Researcher: This site on a DUF6958 family protein mixes exposed tryptophan and leucine side chains with lysine and arginines. How does a nanobody cover the greasy parts while satisfying the charges?

The target is: MRHPAEPEDLDGAVQCLHPDPAKSAPMLDRRLYDLTRAAILDAVPTNGSGLLTASLRTEVARRVPAQAYATVSVGWCTTLVRLDLQARGLLLRVPTEGMPRLLRRPRPRR

The starting nanobody, numbered sequentially rather than by an antibody scheme, is: QVQLQESGGGLVQAGGSLRLSCAASGSTFSIDSMGWYRQAPGKQREFVAISGTRKTNIAGSVKGRFTISRDNAKNTVYLQMNSLEPEDTAVYYCNVATDDDVYWGQGTQVTVSA

Co-folded model of the target and the binder:
């Protein structure tokens, strides 16, 4: 299945995607999605050994004010948006010794 | 890998109460948040309530009528639904997130008759 890199806005929310086509994810408020997505894409490198998946929540928390996560946890949002970005092809789960690591696709040059 | 067991749904008259339960098992990761969504026929699945370790959030449409609670020792989340209205009729789904993945229950029907 092919998915666009940018999510569709559904009345101020985003239907998060899942990389397993047999699974689904909940909808997330558009503002929370956008903040979390931007933080993940900033934190995850394009080369090298990648970022530990287990470290991603901490890296998002460093980049987004805690008040954005007053009603839902940063961990919840991070897991949902990470899976969505994997389904969209923007993040890769890299096999490594130990815990999985993440790389992101470089932005296309114009 | 994670299994979710939902219970507590059924048929109830308007003004009545139900309590939903969802127990999670089989996780090798810490469970970050447990929550409830619902889906009425022909509508999108919508948020109802979520419980983290220190934070809860409840949808405005049910605030004051529904409460969420959690027993971390049993990895179980509860939704107490009071003052039920026909508009609350839906399949209610448990949702659980870990650091690795998200999981849905199979859903439990709640039907509120006038």
């Amino acid at each position: 299945m092919r998915h666009p890199a940018e999510p569709e806005d559904l009345d101020g929310a985003v239907q998060c995607l899942h990389p397993d086509p047999a699974k689904s994810a909940p909808m997330l408020d558009r503002r929370l999605y956008d903040l979390t997505r931007a933080a993940i894409l900033d934190a995850v490198p394009t080369n090298g050994s990648g970022l530990l998946t287990a470290s991603l929540r901490t890296e998002v928390a460093r980049r987004v004010p805690a008040q954005a996560y007053a009603t839902v946890s940063v961990g919840w949002c991070t897991t949902l948006v990470r899976l969505d970005l994997q389904a969209r092809g923007l993040l890769l789960r890299v096999p490594t010794e130990g815990m999985p690591r993440l790389l992101r696709r470089p932005r296309p040059r114009r | 890998q994670v299994q979710l067991q939902e219970s507590g749904g059924g048929l109830v008259q308007a003004g009545g109460s139900l309590r939903l339960s969802c127990a999670a098992s089989g996780s090798t990761f810490s469970i970050d948040s447990m929550g409830w969504y619902r889906q009425a026929p022909g509508k999108q699945r919508e948020f109802v309530a979520i419980s983290g370790t220190r934070k809860t959030n409840i949808a405005g449409s049910v605030k004051g009528r529904f409460t969420i609670s959690r027993d971390n020792a049993k990895n179980t989340v509860y939704l107490q639904m009071n003052s039920l209205e026909p508009e609350d009729t839906a399949v209610y789904y448990c949702n659980v997130a870990t650091d690795d993945d998200v999981y849905w229950g199979q859903g439990t029907q709640v039907t509120v008759s006038a």

Modeller: All structures and binding effects here are inferred by computation, not observed. Mutations are always the nanobody's, and the residues they touch are the target's. Each trial is compared with the parent sequence, the best so far.

Researcher: The first trial pairs Asn95Asp and Asp100Glu in CDR3. Asn95 touches Trp76; Asp100 salt-bridges Arg93 and hydrogen-bonds through its backbone to Arg82.

Modeller: The pair is computed to be strongly unfavorable, with no reliable pose. Burying a charge beside Trp76 may be costly.

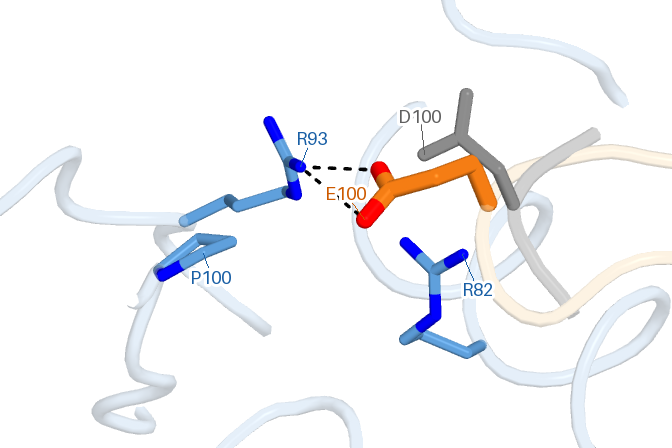
Asp100Glu near the target's Arg82 and Arg93, with the old side chain gray, the new orange and target residues blue. Here and below, any dashes link polar atoms that lie close in one sampled model; the text counts only contacts that most of the models share.

Researcher: What about Asp100Ser with Ser33Trp? In CDR1, Ser33 hydrogen-bonds to Ser73 and touches Trp76.

Modeller: Binding is far less likely, by the model, and the placement is uncertain. Tryptophan may crowd Trp76, while serine cannot form the salt bridge.

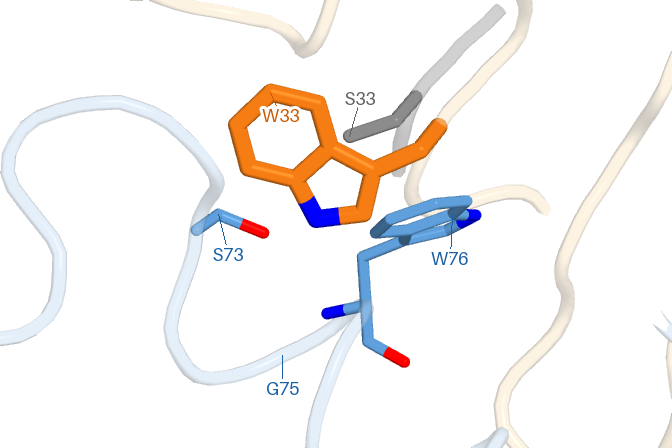
Ser33Trp near the target's Ser73, Gly75 and Trp76.

Researcher: Next come Asp99Glu and Val102Phe. Asp99's backbone bonds to Arg82; Val102 rests against Ala25, Leu80 and Leu83.

Modeller: These are computed to be favorable and join the parent sequence. Glu99 reaches Ala54. Phe102 adds His18, Ser24, Pro26 and a backbone bond to Lys23, although binder Ser33 loses its Ser73 bond. Fuller coverage probably helps.

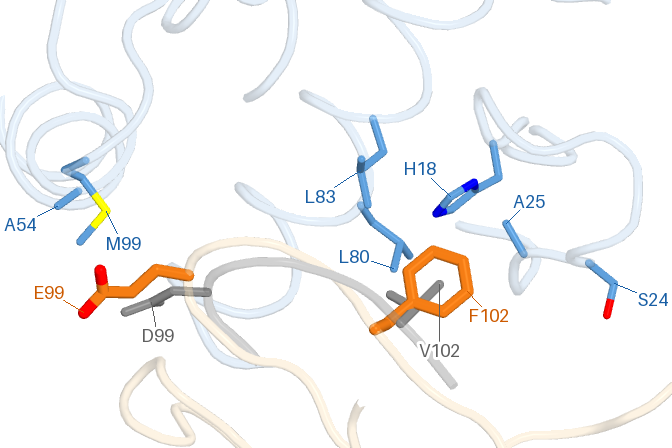
Val102Phe and Asp99Glu near the target's His18, Ala54, Leu80 and Leu83.

Researcher: And Glu99Thr with Phe102Thr, at those same contacts?

Modeller: That variant is much less likely to bind, by the model. Thr99 loses Ala54, and Thr102 only grazes Lys23, Thr79 and Leu83. Both seem too short.

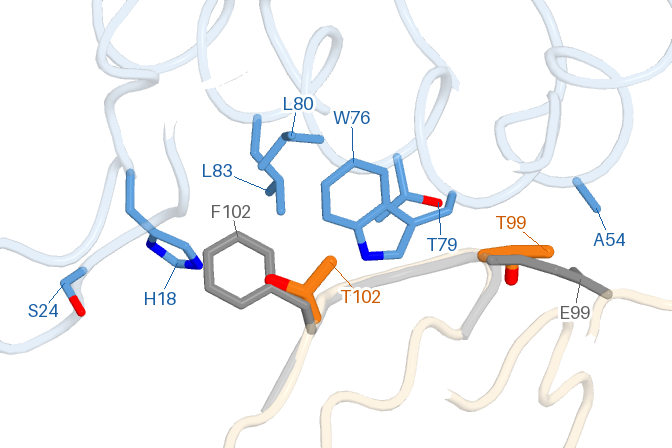
Phe102Thr and Glu99Thr near the target's His18, Ala54 and Leu83.

Researcher: Now Ala97Val, where CDR3's alanine touches Trp76, accompanies Asp100Glu at the Arg93 salt bridge.

Modeller: The result is computed to be strongly favorable, and both carry forward. Val97 adds Thr79 and Leu80, plausibly filling a gap, though Phe102 leaves Leu80. Glu100 keeps aspartate's contacts, which casts suspicion on Asn95Asp in the first trial.

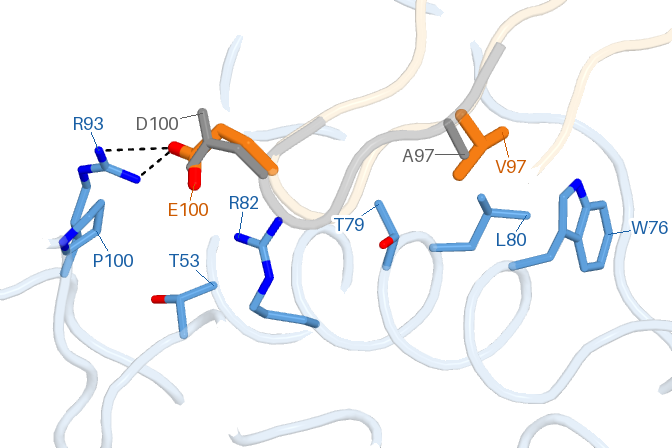
Asp100Glu and Ala97Val near the target's Trp76, Thr79, Leu80 and Arg93.

Researcher: How do Asp32Ser and Glu100Phe fare? CDR1's Asp32 salt-bridges Arg57, touches Gly75 and hydrogen-bonds to Ser73 and Trp76's backbone; Glu100 pairs with Arg93.

Modeller: They are computed to be unfavorable. Ser32 retains only Gly75. Phe100 meets the target's Thr53, Ala54, Met99 and Pro100, but that packing apparently cannot repay the lost polar bonds.

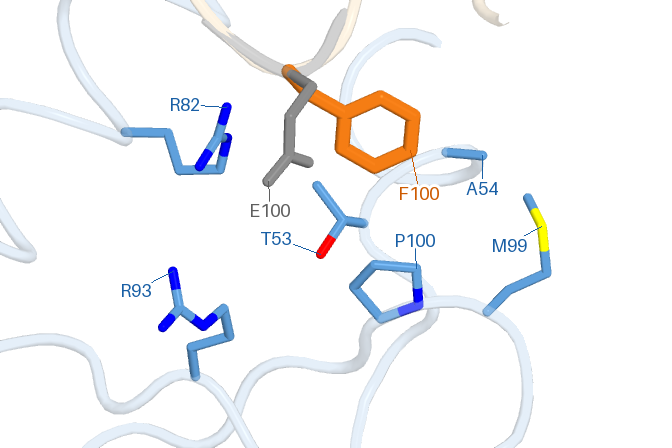
Glu100Phe near the target's Thr53, Arg93, Met99 and Pro100.

Researcher: Consider Ser30Ile and Phe102Val. CDR1's Ser30 has no stable contact, while Phe102 spans His18, the Lys23 loop and Leu83.

Modeller: By the model, binding is less likely. Ile30 stays clear of the target; Val102 makes only glancing contacts and loses the Lys23 bond. This suggests the ring matters.

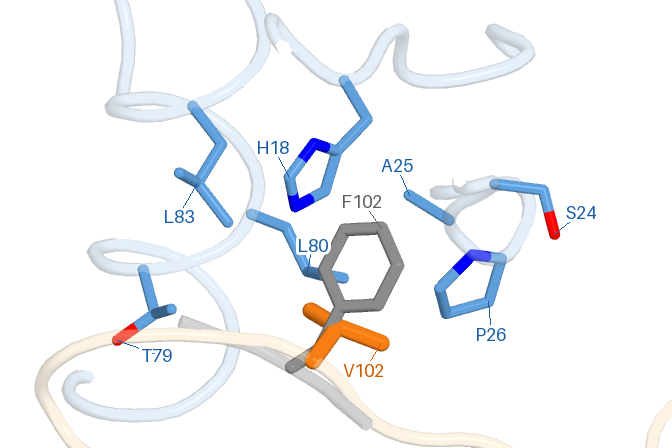
Phe102Val near the target's His18, Ala25, Leu80 and Leu83.

Researcher: What of Glu99Asn and Tyr103Pro in CDR3? Glu99 touches Ala54, and Tyr103 brushes Lys23.

Modeller: The combination is computed to be very unfavorable. Asn99 loses Ala54, Pro103 makes no lasting contact, and neighboring Phe102 lets go of Lys23 and Ser24. Proline may distort the loop.

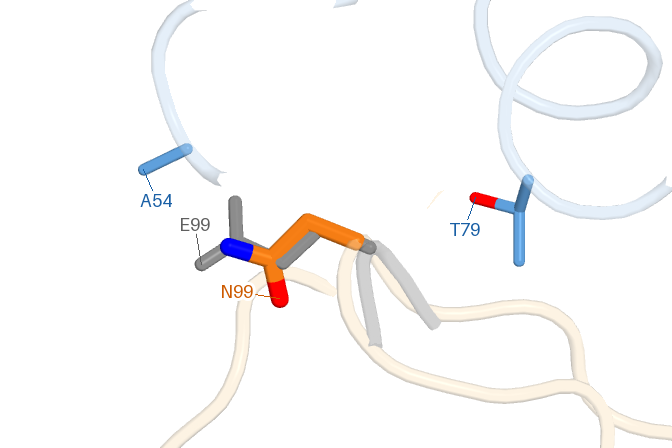
Glu99Asn near the target's Ala54 and Thr79.

Researcher: Take Ser33Lys with Phe102Asn. Ser33 now just skims Trp76, while Phe102 lies along the Lys23 loop.

Modeller: This design is far less likely to bind, by the model. Lys33 touches Ser73 and Trp76; Asn102 touches Leu80 and bonds to Ser24's backbone. A small amide probably cannot replace the ring's broad surface.

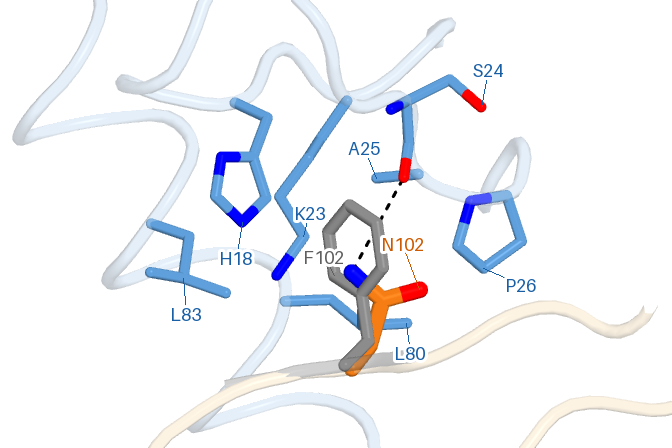
Phe102Asn near the target's His18, Ser24, Leu80 and Leu83.

Researcher: Next are Val97Ala and Thr98Asp. Val97 contacts Trp76, Thr79 and Leu80; Thr98's backbone bonds to Thr79.

Modeller: Together they are computed to be unfavorable. Asp98 keeps that bond, but Ala97 touches only Trp76, possibly reopening a gap.

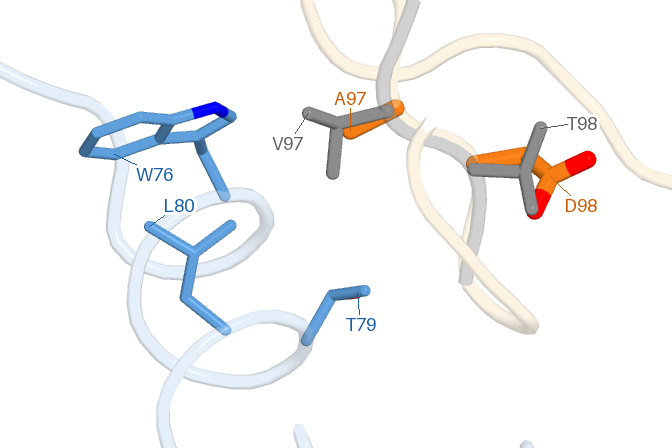
Val97Ala and Thr98Asp near the target's Trp76, Thr79 and Leu80.

Researcher: And Glu99Asp with Asp101Gln? Glu99 reaches Ala54; CDR3's Asp101 hydrogen-bonds to His18 and salt-bridges Lys23.

Modeller: The model makes binding much less likely. Gln101 keeps His18 but loses the salt bridge, Asp99 misses Ala54, and Phe102's Lys23 bond goes. The missing charge is a plausible cause.

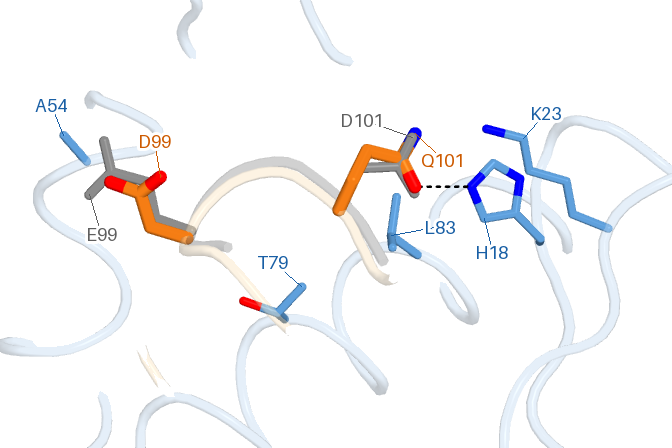
Asp101Gln and Glu99Asp near the target's His18, Lys23 and Ala54.

Researcher: What about Val97Asp and Tyr103Ala? The valine meets Trp76, Thr79 and Leu80; the tyrosine grazes Lys23.

Modeller: These are computed to be highly unfavorable, leaving no trustworthy pose. A carboxylate would probably pay heavily for shedding water against tryptophan and leucine.

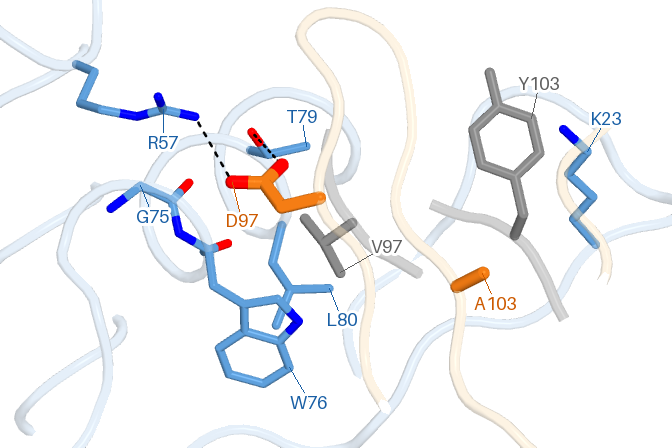
Val97Asp and Tyr103Ala near the target's Lys23, Trp76 and Leu80.

Researcher: Then Thr98Tyr and Asp101Asn, where Thr98's backbone holds Thr79 and Asp101 holds His18 and Lys23?

Modeller: Binding becomes far less likely, by the model, with no dependable arrangement. Asparagine keeps aspartate's shape without its charge, though tyrosine's bulk could also be responsible.

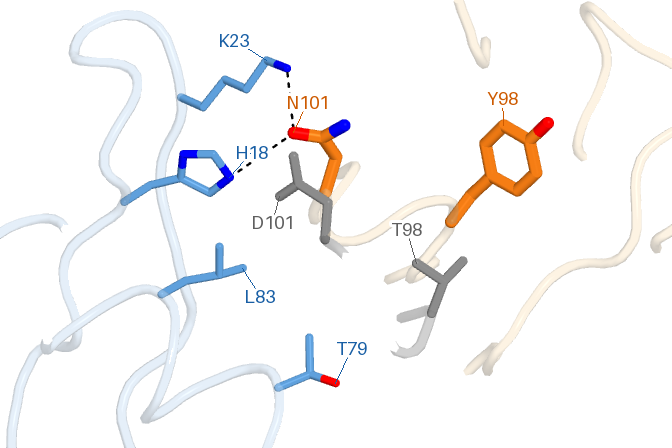
Asp101Asn and Thr98Tyr near the target's His18, Lys23 and Thr79.

Researcher: Another trial combines Asp101Ala with Lys55Arg. CDR2's Lys55 bonds to Tyr69's backbone and touches Ala70.

Modeller: It is computed to be strongly unfavorable, and the pose is unresolved. Alanine can bond to neither His18 nor Lys23; arginine's contribution is unclear.

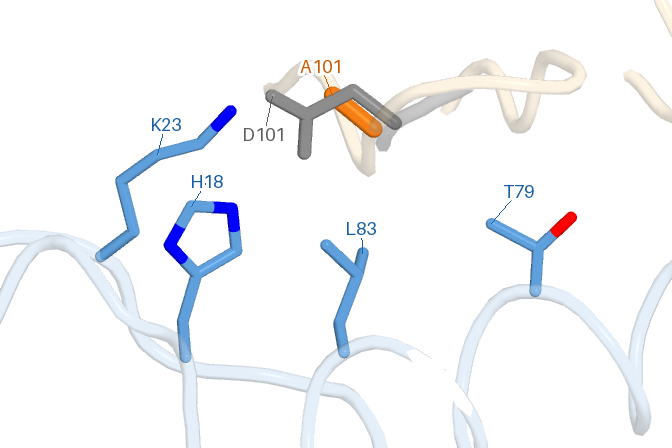
Asp101Ala, overlaid on the parent's pose, near the target's His18 and Lys23.

Researcher: How about Asp32Thr and Thr98Ile? Asp32 bonds to Arg57, Ser73 and Trp76, and Thr98 to Thr79.

Modeller: By the model, this pair is much less likely to bind. Ile98 preserves the backbone bond, but Thr32 merely brushes Gly75 and Trp76, and Glu100's salt bridge disappears. Threonine seems unable to replace the carboxylate.

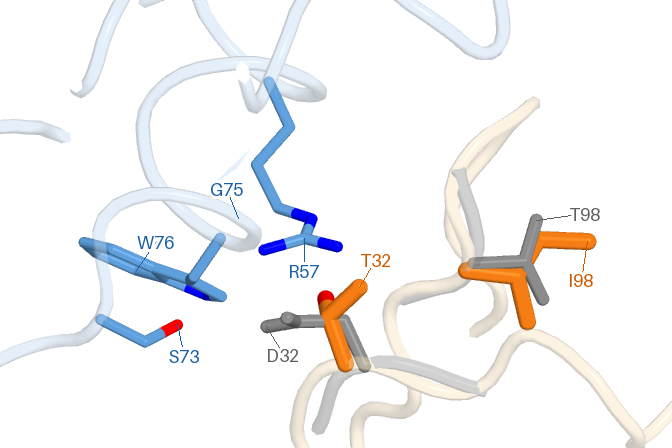
Asp32Thr and Thr98Ile near the target's Arg57, Ser73 and Trp76.

Researcher: Now Ser33Asn and Glu99Phe, where serine skims Trp76 and glutamate touches Ala54.

Modeller: The change is computed to be unfavorable. Asn33 bonds to Ser73, and Phe99 contacts the target's Thr53, Ala54 and Met99, while Val97 loses Leu80. These largely added contacts don't explain the outcome.

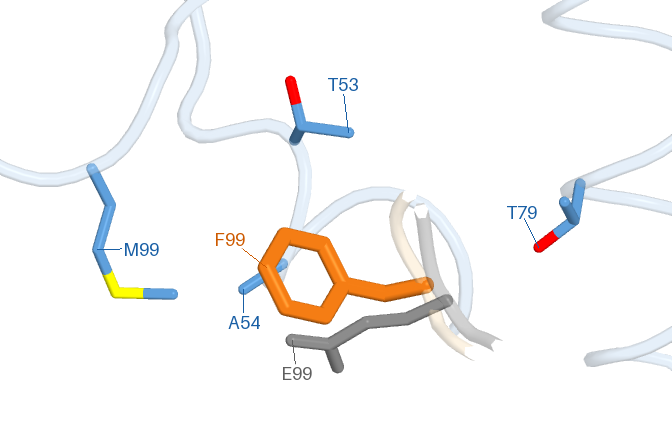
Glu99Phe near the target's Thr53, Ala54 and Met99.

Researcher: What about Thr53Gly and Val97Thr? The binder's Thr53, in CDR2, has no persistent contact; Val97 meets Trp76, Thr79 and Leu80.

Modeller: This version is more likely to bind, by the model, and becomes the parent sequence. Thr97 keeps Trp76 and Thr79, Gly53 grazes Ser73, and binder Lys55 gains Thr71 and Val72. Glycine may let CDR2 settle closer, though neither mutation is isolated.

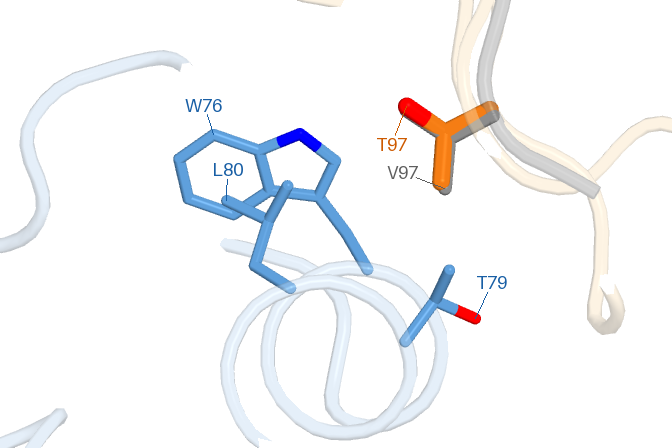
Val97Thr near the target's Trp76, Thr79 and Leu80.

Researcher: And Asp32Ser with Glu99Phe? Asp32 bonds to Ser73 and Trp76; Glu99 touches Ala54, its backbone bonding to Thr79 and Arg82.

Modeller: They are computed to be unfavorable. Ser32 keeps only Gly75, Phe99 drops the Thr79 bond, and Glu100 loses Arg93. The thinner polar network probably accounts for it.

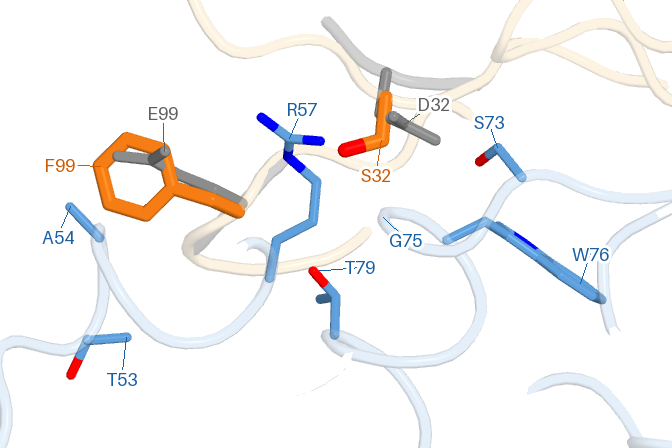
Glu99Phe and Asp32Ser near the target's Ala54, Ser73, Trp76 and Thr79.

Researcher: Which design is best overall?

Modeller: The one carrying Thr53Gly, Ala97Thr, Asp99Glu, Asp100Glu and Val102Phe. By the model, it is far more likely to bind than the start, and its interface is confidently predicted.

Its sequence is: QVQLQESGGGLVQAGGSLRLSCAASGSTFSIDSMGWYRQAPGKQREFVAISGGRKTNIAGSVKGRFTISRDNAKNTVYLQMNSLEPEDTAVYYCNVTTEEDFYWGQGTQVTVSA

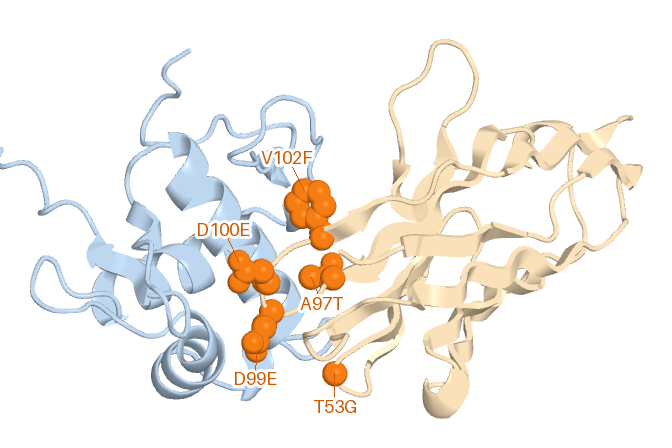
The final complex, with the target pale blue, the binder pale orange and changed side chains as orange spheres.

Researcher: So what does this target want from a binder?

Modeller: The predictions favor acidic side chains at binder positions 32, 100 and 101: aspartate for the target's Ser73 and Trp76 backbone, glutamate or aspartate for Arg93, and aspartate for His18 and Lys23. They favor phenylalanine at 102 between the Lys23 loop and the leucines, valine or threonine at 97 against Trp76, and glutamate at 99 reaching Ala54.

The backbone of binder residues 98 to 100 holds Thr79 and Arg82. In CDR2, Ile50 meets Trp76 and Lys55 follows the Tyr69 loop, perhaps helped by Gly53. Framework Tyr37 and Trp104 cover Pro26.

Since mutations come in pairs, individual blame is tentative. Still, the predictions argue against removing those acids, shrinking Phe102, enlarging Ser33, placing proline at 103, or putting aspartate at 95 or 97 beside the target's Trp76.